The starting design is a nanobody directed at a DUF1987 domain-containing protein from a Bacteroidota bacterium.

Target sequence: MEKAIYFDATEDTPKVVLDKEKMKFEISGRSLPEDAEKFYETALNWMRNYANEPSSFTDFNINLEYFNSGSVKQVLKILITLEKVVKNGGKVSITWFYNQDDELMEIKGQEIKSILKIPFHLKIIE

Starting nanobody: QVQLQESGGGLVQPGGSLRLSCAASGTTVRIKVLGWYRQAPGKERELVASIFSDGITYYAESVEGRFTISRDNVKNTLYLQMNSLKPEDTAMYYCRDFSSKSWGQGTQVTVSS

Predicted structure:
Amino acid sequence: MEKAIYFDATEDTPKVVLDKEKMKFEISGRSLPEDAEKFYETALNWMRNYANEPSSFTDFNINLEYFNSGSVKQVLKILITLEKVVKNGGKVSITWFYNQDDELMEIKGQEIKSILKIPFHLKIIE
Amino acid sequence: QVQLQESGGGLVQPGGSLRLSCAASGTTVRIKVLGWYRQAPGKERELVASIFSDGITYYAESVEGRFTISRDNVKNTLYLQMNSLKPEDTAMYYCRDFSSKSWGQGTQVTVSS
């Protein structure tokens, strides 16, 4: 069993929680790493392993105030592993949180939703 | 209605290159999420690459570093530059408009010696 990931948020990097036993899956905060591939590498590898033997239900929460283009690519890669979770018998749901006045975050959420084949819900934060 | 026409497929040796085109008509594609899928015989269609409305791109792991998706808004055309082609890239390639959920007819790419 892979050990859970608990990365604390910094001003420029998000909180990342990936915990199978507690059923917690979250990326939140600000994602402006200089090397997004390197920052997300551990989380992506964790998700790839998790998708091989997933829990019966995975509820993944994305609550990013801001993210750069490199982070968009890595977050999408992580969320695509959830399509493999479904293939391996798990049920999934993604919630994409965005602030009411954040048109760019809303648009990005809609675009990611259109690519994915799994339940994806945009939820406004007032 | 949106219509999509792929072209540029063909037979190429391993290590070779091809450039696929997808001409769009029936609407403006300026602000759209577009992508390329491929389907090998006996397999499901799989996402190869996509381009977001703001120009951010995504690539499947199997093609990253070798393929480049791009868009020409003046010609209303989506491109896929495929370099360092491998036999496993052999497939029918389709372009897709995610907003209208439209597909093209496909163009065959065959990589063999």

Numbering runs sequentially along each chain, not by an antibody scheme. All structures and binding outcomes here are computed, not measured in the lab.

The nanobody sits against a helical face of the target. In CDR2, Phe52 lies among target Leu76, Lys108, Glu111, Ile112 and Ile115, while Ile56 and Tyr58 cover the target's stretch from Ser69 to Ile80. Binder Ser53 hydrogen-bonds to target Glu111, and binder Asp54 forms a salt bridge with target Lys108. Val33 in CDR1 and Phe98 in CDR3 both rest on target Ile115. Framework residues Glu61 and Glu64 pair with target Arg48 and Lys77, respectively. This design is the first running best.

The first candidate is Val33Arg+Asp54Tyr, and its predicted effect on binding, judged against the running best, is a large reduction. It has no reliable pose. Val33 fits against target Glu111 and Ile115, where a long, charged arginine may lack room, and tyrosine cannot replace Asp54's salt bridge to target Lys108. Either mutation could be responsible.

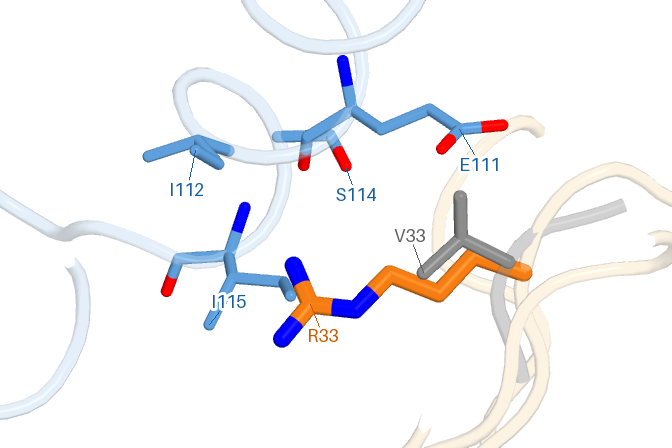
Val33Arg laid onto the earlier pose near target Glu111 and Ile115, with the old side chain gray, the new one orange and target residues blue. Throughout, dashed lines are the polar contacts of just the one model drawn; the description keeps to bonds found in a majority of the models.

Predicted binding after Phe52Arg+Thr57Tyr is far worse than that of the running best, and the model finds no convincing placement. Arginine would bring a charge among the target's Leu76, Ile112 and Ile115, close to the like-charged Lys108. That seems a likelier problem than enlarging Thr57, which only grazes target Lys73.

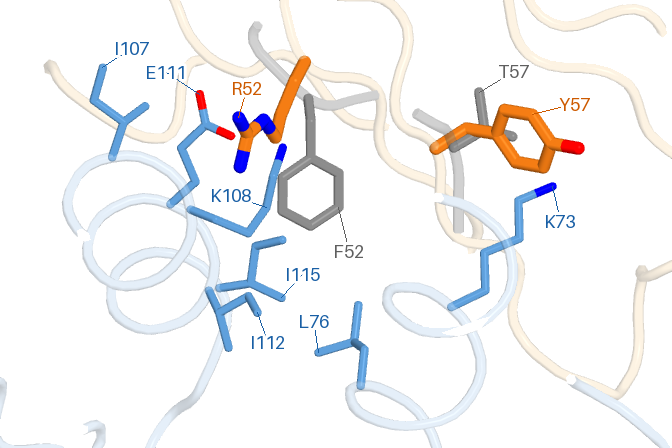
Phe52Arg+Thr57Tyr on the earlier pose, with target Lys73, Leu76, Lys108 and Ile115.

Owing to Phe52Leu+Gly55Asn, the modelled complex strengthens greatly. Leucine only brushes target Val72, Lys108, Glu111 and Ile115, giving up the ring's extensive packing, and position 55 has no steady contact before or after. The contacts do not explain the gain, though a smaller side chain or an altered turn might let CDR2 settle more comfortably. This candidate becomes the running best.

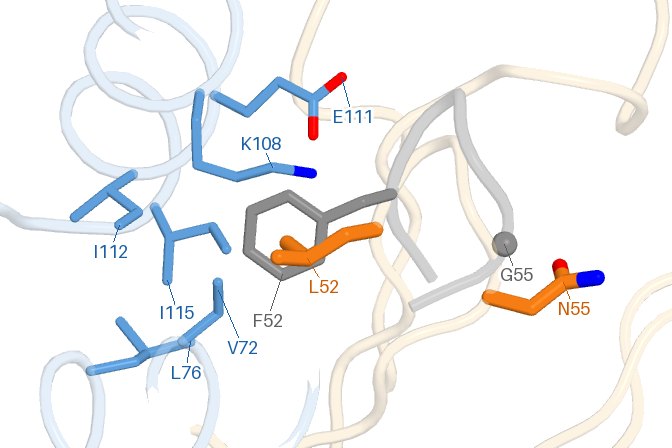
Phe52Leu+Gly55Asn with target Val72, Leu76, Glu111 and Ile115.

With Ser50Tyr+Thr57Asn+Phe98Leu, the binder is expected to bind much less avidly, and its pose becomes uncertain. Binder Ser50 just reaches target Ile115, so a tyrosine there may crowd the interface. The candidate also changes Thr57, near target Lys73, and removes the ring lying on target Ser114 and Ile115, so the cause is not isolated.

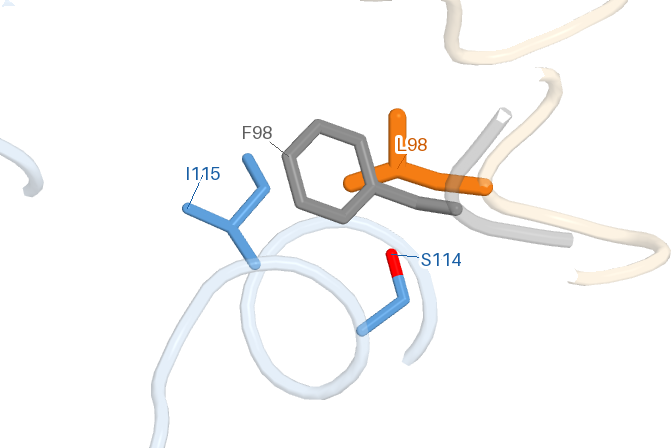
Phe98Leu beside target Ser114 and Ile115.

With Ser53Asn+Phe98Tyr, the binder appears in the model to bind far less tightly. Tyr98 keeps the packing on target Ser114 and Ile115, but Asn53 loses serine's hydrogen bonds to target Glu111, including the backbone one. Binder Leu52 now packs on that glutamate, which seems a poor substitute for hydrogen bonding to a carboxylate.

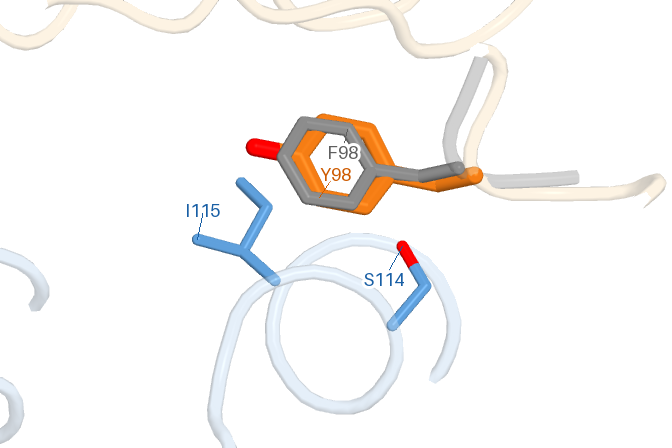
Phe98Tyr beside target Ser114 and Ile115.

The computed binding call for Ser50Met+Leu52Lys is a large loss, with no dependable pose. Lysine at 52 could in principle pair with target Glu111, but it would also face the target's Lys108 and nonpolar Val72 and Ile115. Methionine adds length at 50, where space beside target Ile115 may be limited.

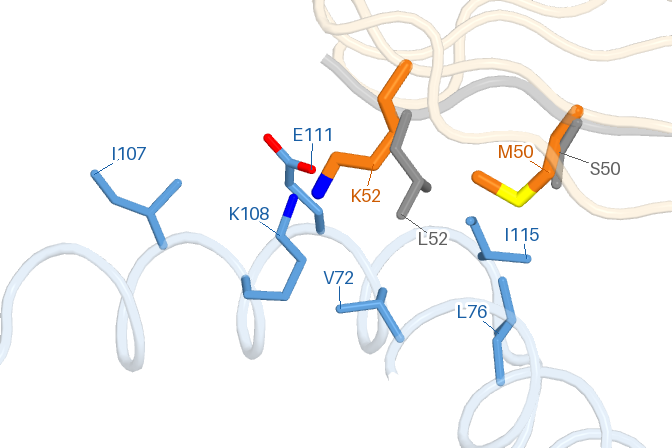
Leu52Lys+Ser50Met on the earlier pose, with target Val72, Lys108, Glu111 and Ile115.

The predicted effect of Ile31Gly+Leu52Phe+Asn55Asp, judged against the running best, is a reduction. The restored phenylalanine packs broadly, reaching target Leu76 and Ile112 again, while binder positions 31 and 55 stay out of steady contact. More packing therefore does not guarantee a better design. The result fits a preference for leucine at 52, although position 55 again changes alongside it.

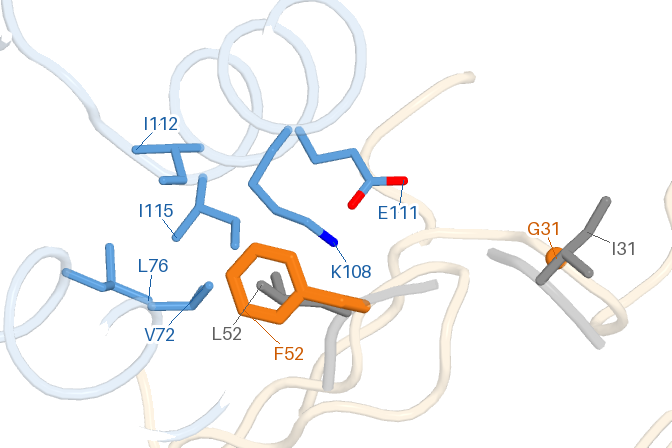
Leu52Phe+Ile31Gly with target Val72, Leu76, Ile112 and Ile115.

Modelled binding after Ser50Arg+Asp54Glu+Ile56Ser is far worse than that of the running best, and no pose is trustworthy. Serine strips away the nonpolar bulk that Ile56 lays on target Ser69, Val72 and Lys73. Arginine puts a large charged group by target Ile115, and glutamate changes the reach of the acid paired with target Lys108. Any of these could contribute.

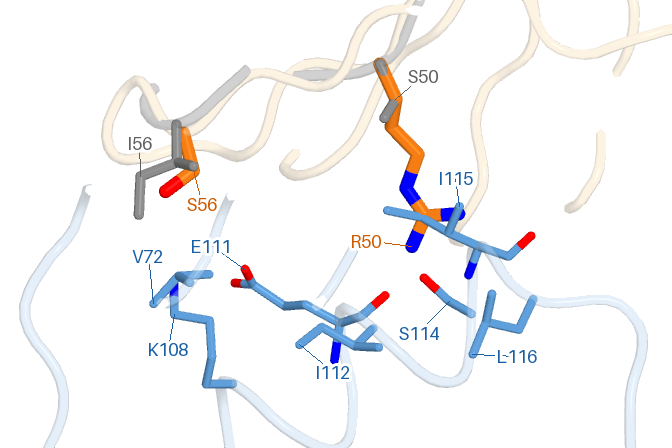
Ile56Ser+Ser50Arg on the earlier pose, with target Val72, Glu111 and Ile115.

Owing to Ser53Asn+Tyr58Ile, the predicted complex weakens sharply. Asn53 again fails to hydrogen-bond to target Glu111. Tyr58 spans target Leu76, Lys77 and Ile80, whereas the shorter isoleucine holds only Leu76. Binder Leu52 gains packing on target Ile115, apparently too little to offset these losses.

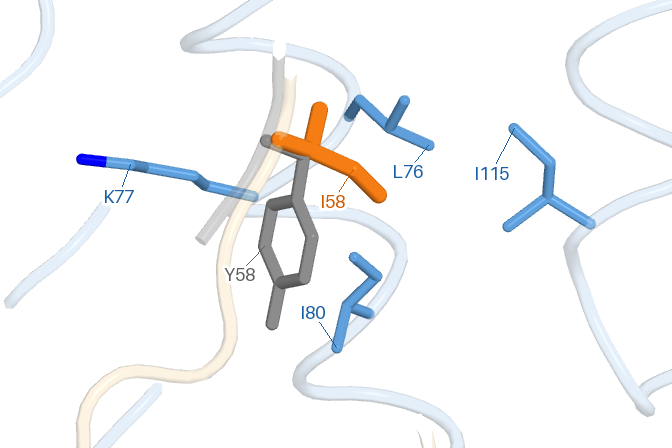
Tyr58Ile with target Leu76, Lys77 and Ile80.

With Leu52Ile+Ser53Thr+Ile56Asn, the binder is expected to bind much less avidly. The model cannot place it with confidence. Isoleucine and threonine both branch next to the backbone, which may disturb the CDR2 segment that hydrogen-bonds to target Glu111. Asparagine also sets a polar amide where Ile56 covers target Val72.

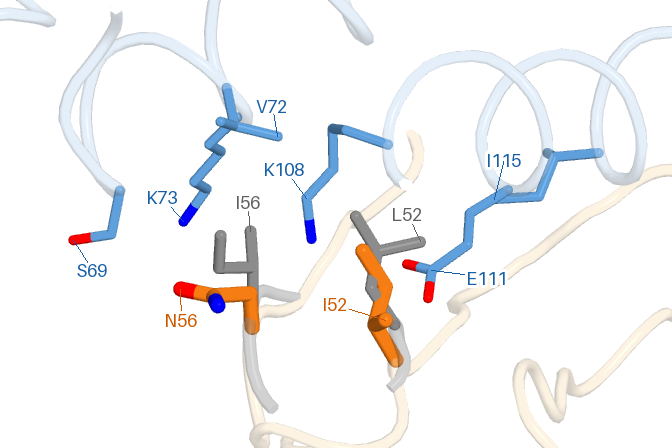
Ile56Asn+Leu52Ile on the earlier pose, with target Ser69, Val72, Lys73 and Ile115.

With Leu52Ile+Tyr59Arg, the binder appears in the model to bind far less tightly, again without a settled pose. A second failure involving Ile52 suggests that shape matters here as well as hydrophobicity. However, binder Tyr59 lightly touches target Lys73, and an arginine there could repel it.

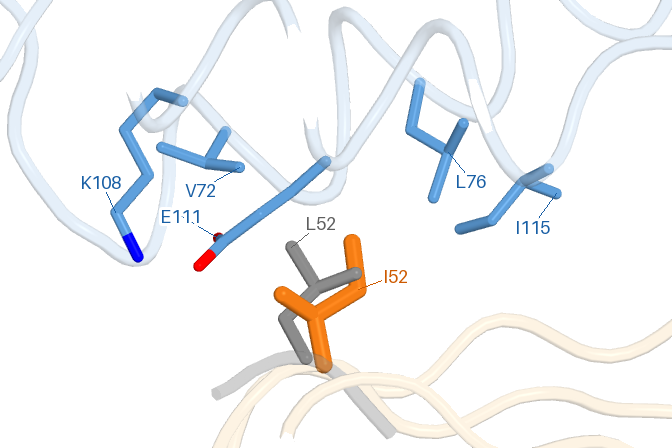
Leu52Ile with target Val72, Leu76, Glu111 and Ile115.

The computed binding call for Ile31Gly+Phe98Gln is a gain. Glutamine packs on target Ser114 and Ile115 as phenylalanine does, so an aromatic ring is not required. Its methylenes may suit the isoleucine while its amide suits the polar serine. Gly31 has no steady contact and also features in an earlier losing candidate, so its share is unclear. Both mutations join the running best.

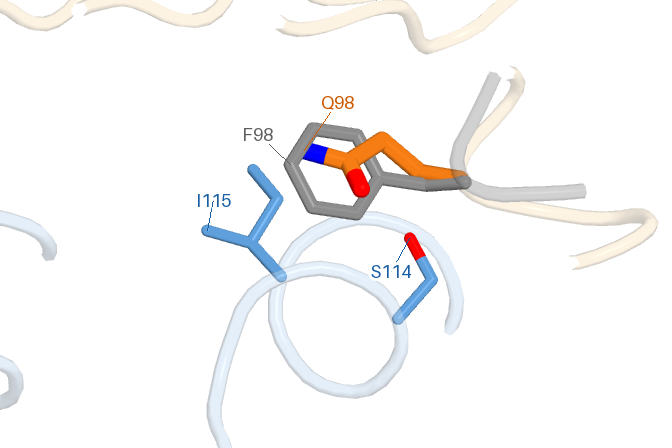
Phe98Gln beside target Ser114 and Ile115.

The predicted effect of Leu52Asp+Ile56Tyr, judged against the running best, is a large reduction, and the pose is unresolved. Aspartate brings a negative charge close to target Glu111 and nonpolar Ile115. Tyrosine may be too large for the spot that Ile56 fills against target Ser69 and Val72.

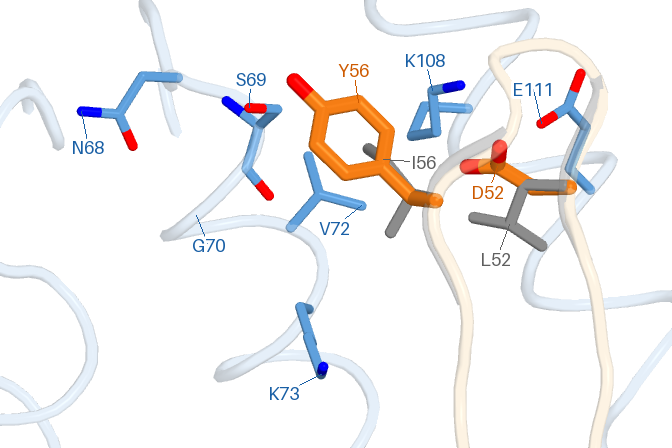
Leu52Asp+Ile56Tyr on the earlier pose, with target Ser69, Val72, Lys108 and Glu111.

Modelled binding after Leu52Ala+Arg96His is far worse than that of the running best, with no credible pose. Although leucine's contacts are light, alanine may leave a gap between target Val72 and Ile115. Binder Arg96, in CDR3, only skims target Ser114, but replacing it could also alter how that loop sits.

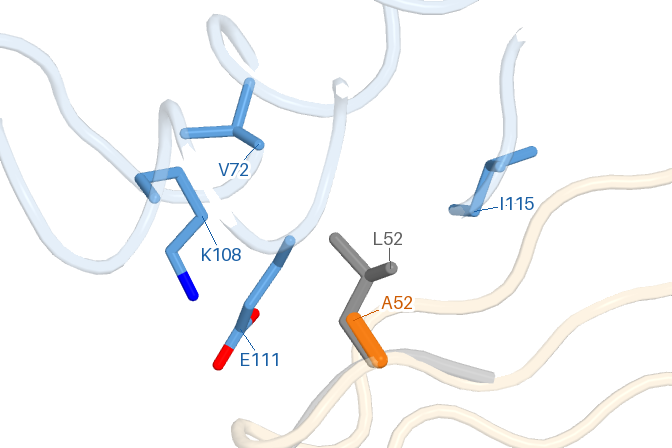
Leu52Ala on the earlier pose, with target Val72, Lys108, Glu111 and Ile115.

Owing to Arg30Ser+Ser50Thr+Ser99Lys, the predicted complex strengthens. Threonine's extra methyl group turns a glancing contact with target Ile115 into real packing, plausibly filling a space too small for tyrosine, methionine or arginine. Binder Lys99 gains a light touch on target Ser114, and position 30 has no steady contact either way. Thr50 offers the clearest explanation but is not tested alone. All three mutations carry into the running best.

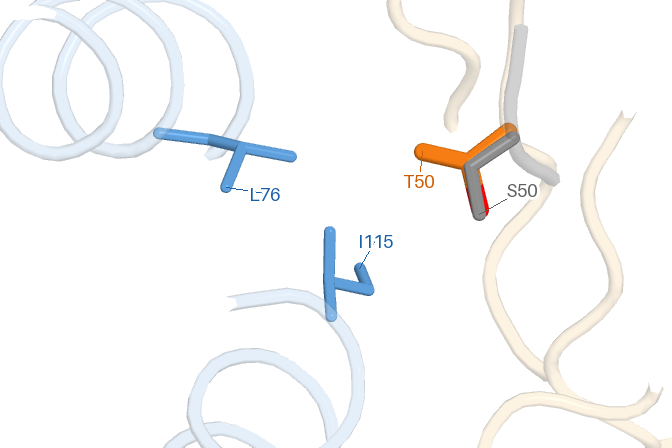
Ser50Thr with target Leu76 and Ile115.

With Val33His+Ser53Asp, the binder is expected to bind much less avidly, and it has no well-defined pose. Aspartate replaces the hydroxyl that bonds to target Glu111 with a like charge, next to the already acidic binder Asp54. Histidine is bulkier and more polar than the valine resting on target Ile115. Both changes look unfavorable.

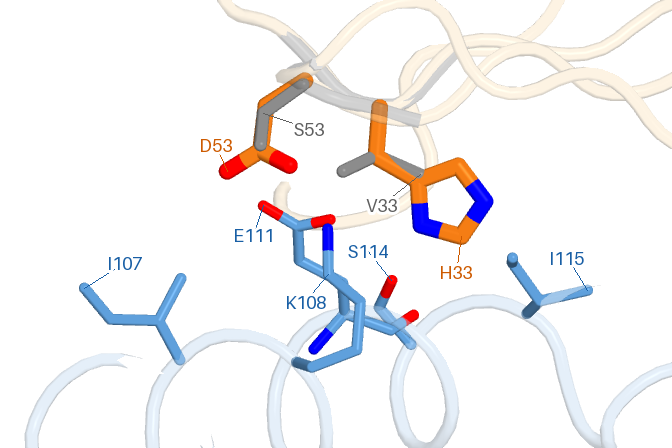
Val33His+Ser53Asp on the earlier pose, with target Lys108, Glu111 and Ile115.

With Tyr58Phe+Arg96Tyr, the binder appears in the model to bind far less tightly. Phe58 retains the packing on target Leu76, Lys77 and Ile80, while Tyr96 loses arginine's faint contact with target Ser114. Elsewhere, binder Ser53 loses its backbone hydrogen bond to target Glu111, and binder Gln98 comes off target Ile115. This suggests that the interface shifts, though either mutation could be the trigger.

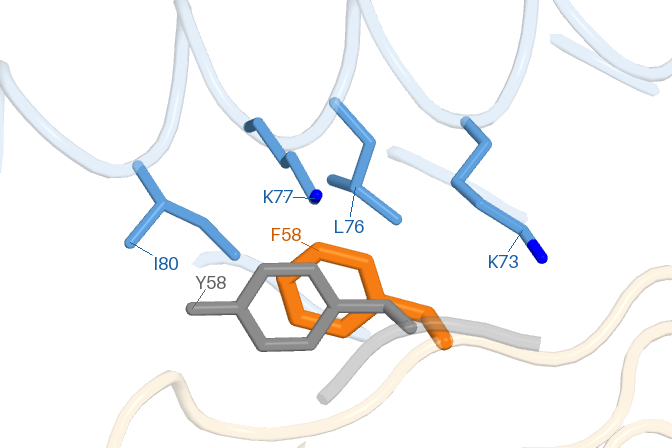
Tyr58Phe with target Lys73, Leu76, Lys77 and Ile80.

The best design overall carries Arg30Ser+Ile31Gly+Ser50Thr+Phe52Leu+Gly55Asn+Phe98Gln+Ser99Lys. It is predicted to bind far better than the start, and its modelled interface is confident.

Final nanobody: QVQLQESGGGLVQPGGSLRLSCAASGTTVSGKVLGWYRQAPGKERELVATILSDNITYYAESVEGRFTISRDNVKNTLYLQMNSLKPEDTAMYYCRDQKSKSWGQGTQVTVSS

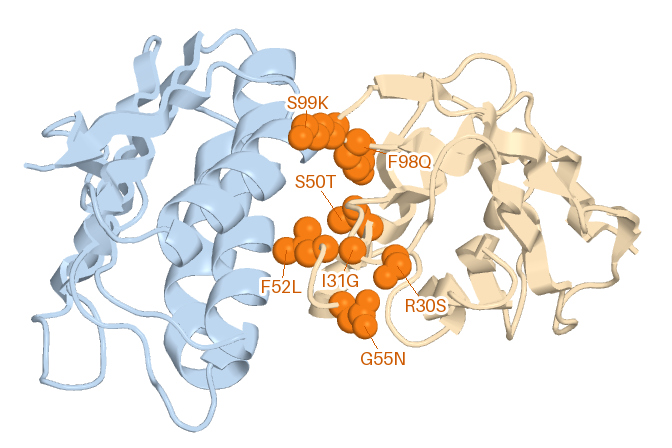
The whole final complex, with the target pale blue, the binder pale orange and side chains that differ from the start as orange spheres.

The predictions favor a binder that surrounds target Ile115 with modestly sized side chains: Val33, Thr50, Leu52 and Gln98, the last also covering target Ser114. They favor keeping Ser53, whose backbone and hydroxyl both bond to target Glu111, and Asp54 opposite target Lys108. Along the target's stretch from Ser69 to Ile80, the preferred design has aliphatic Ile56 on Val72 and the ring of Tyr58 across Leu76, Lys77 and Ile80. Its framework acids complement the target's basic residues, Glu61 meeting Arg48 and Glu64 meeting Lys73 and Lys77, though neither acid is varied.

The predictions disfavor bulky residues at binder positions 33 and 50, and charged residues, alanine or isoleucine at 52. Every candidate that replaces Ser53, Asp54, Ile56, Tyr58 or Arg96 also fares much worse. Because each candidate combines mutations, these preferences remain inferences. Together they point toward small adjustments of fit around target Ile115, with the hydrogen bonds to target Glu111 left intact.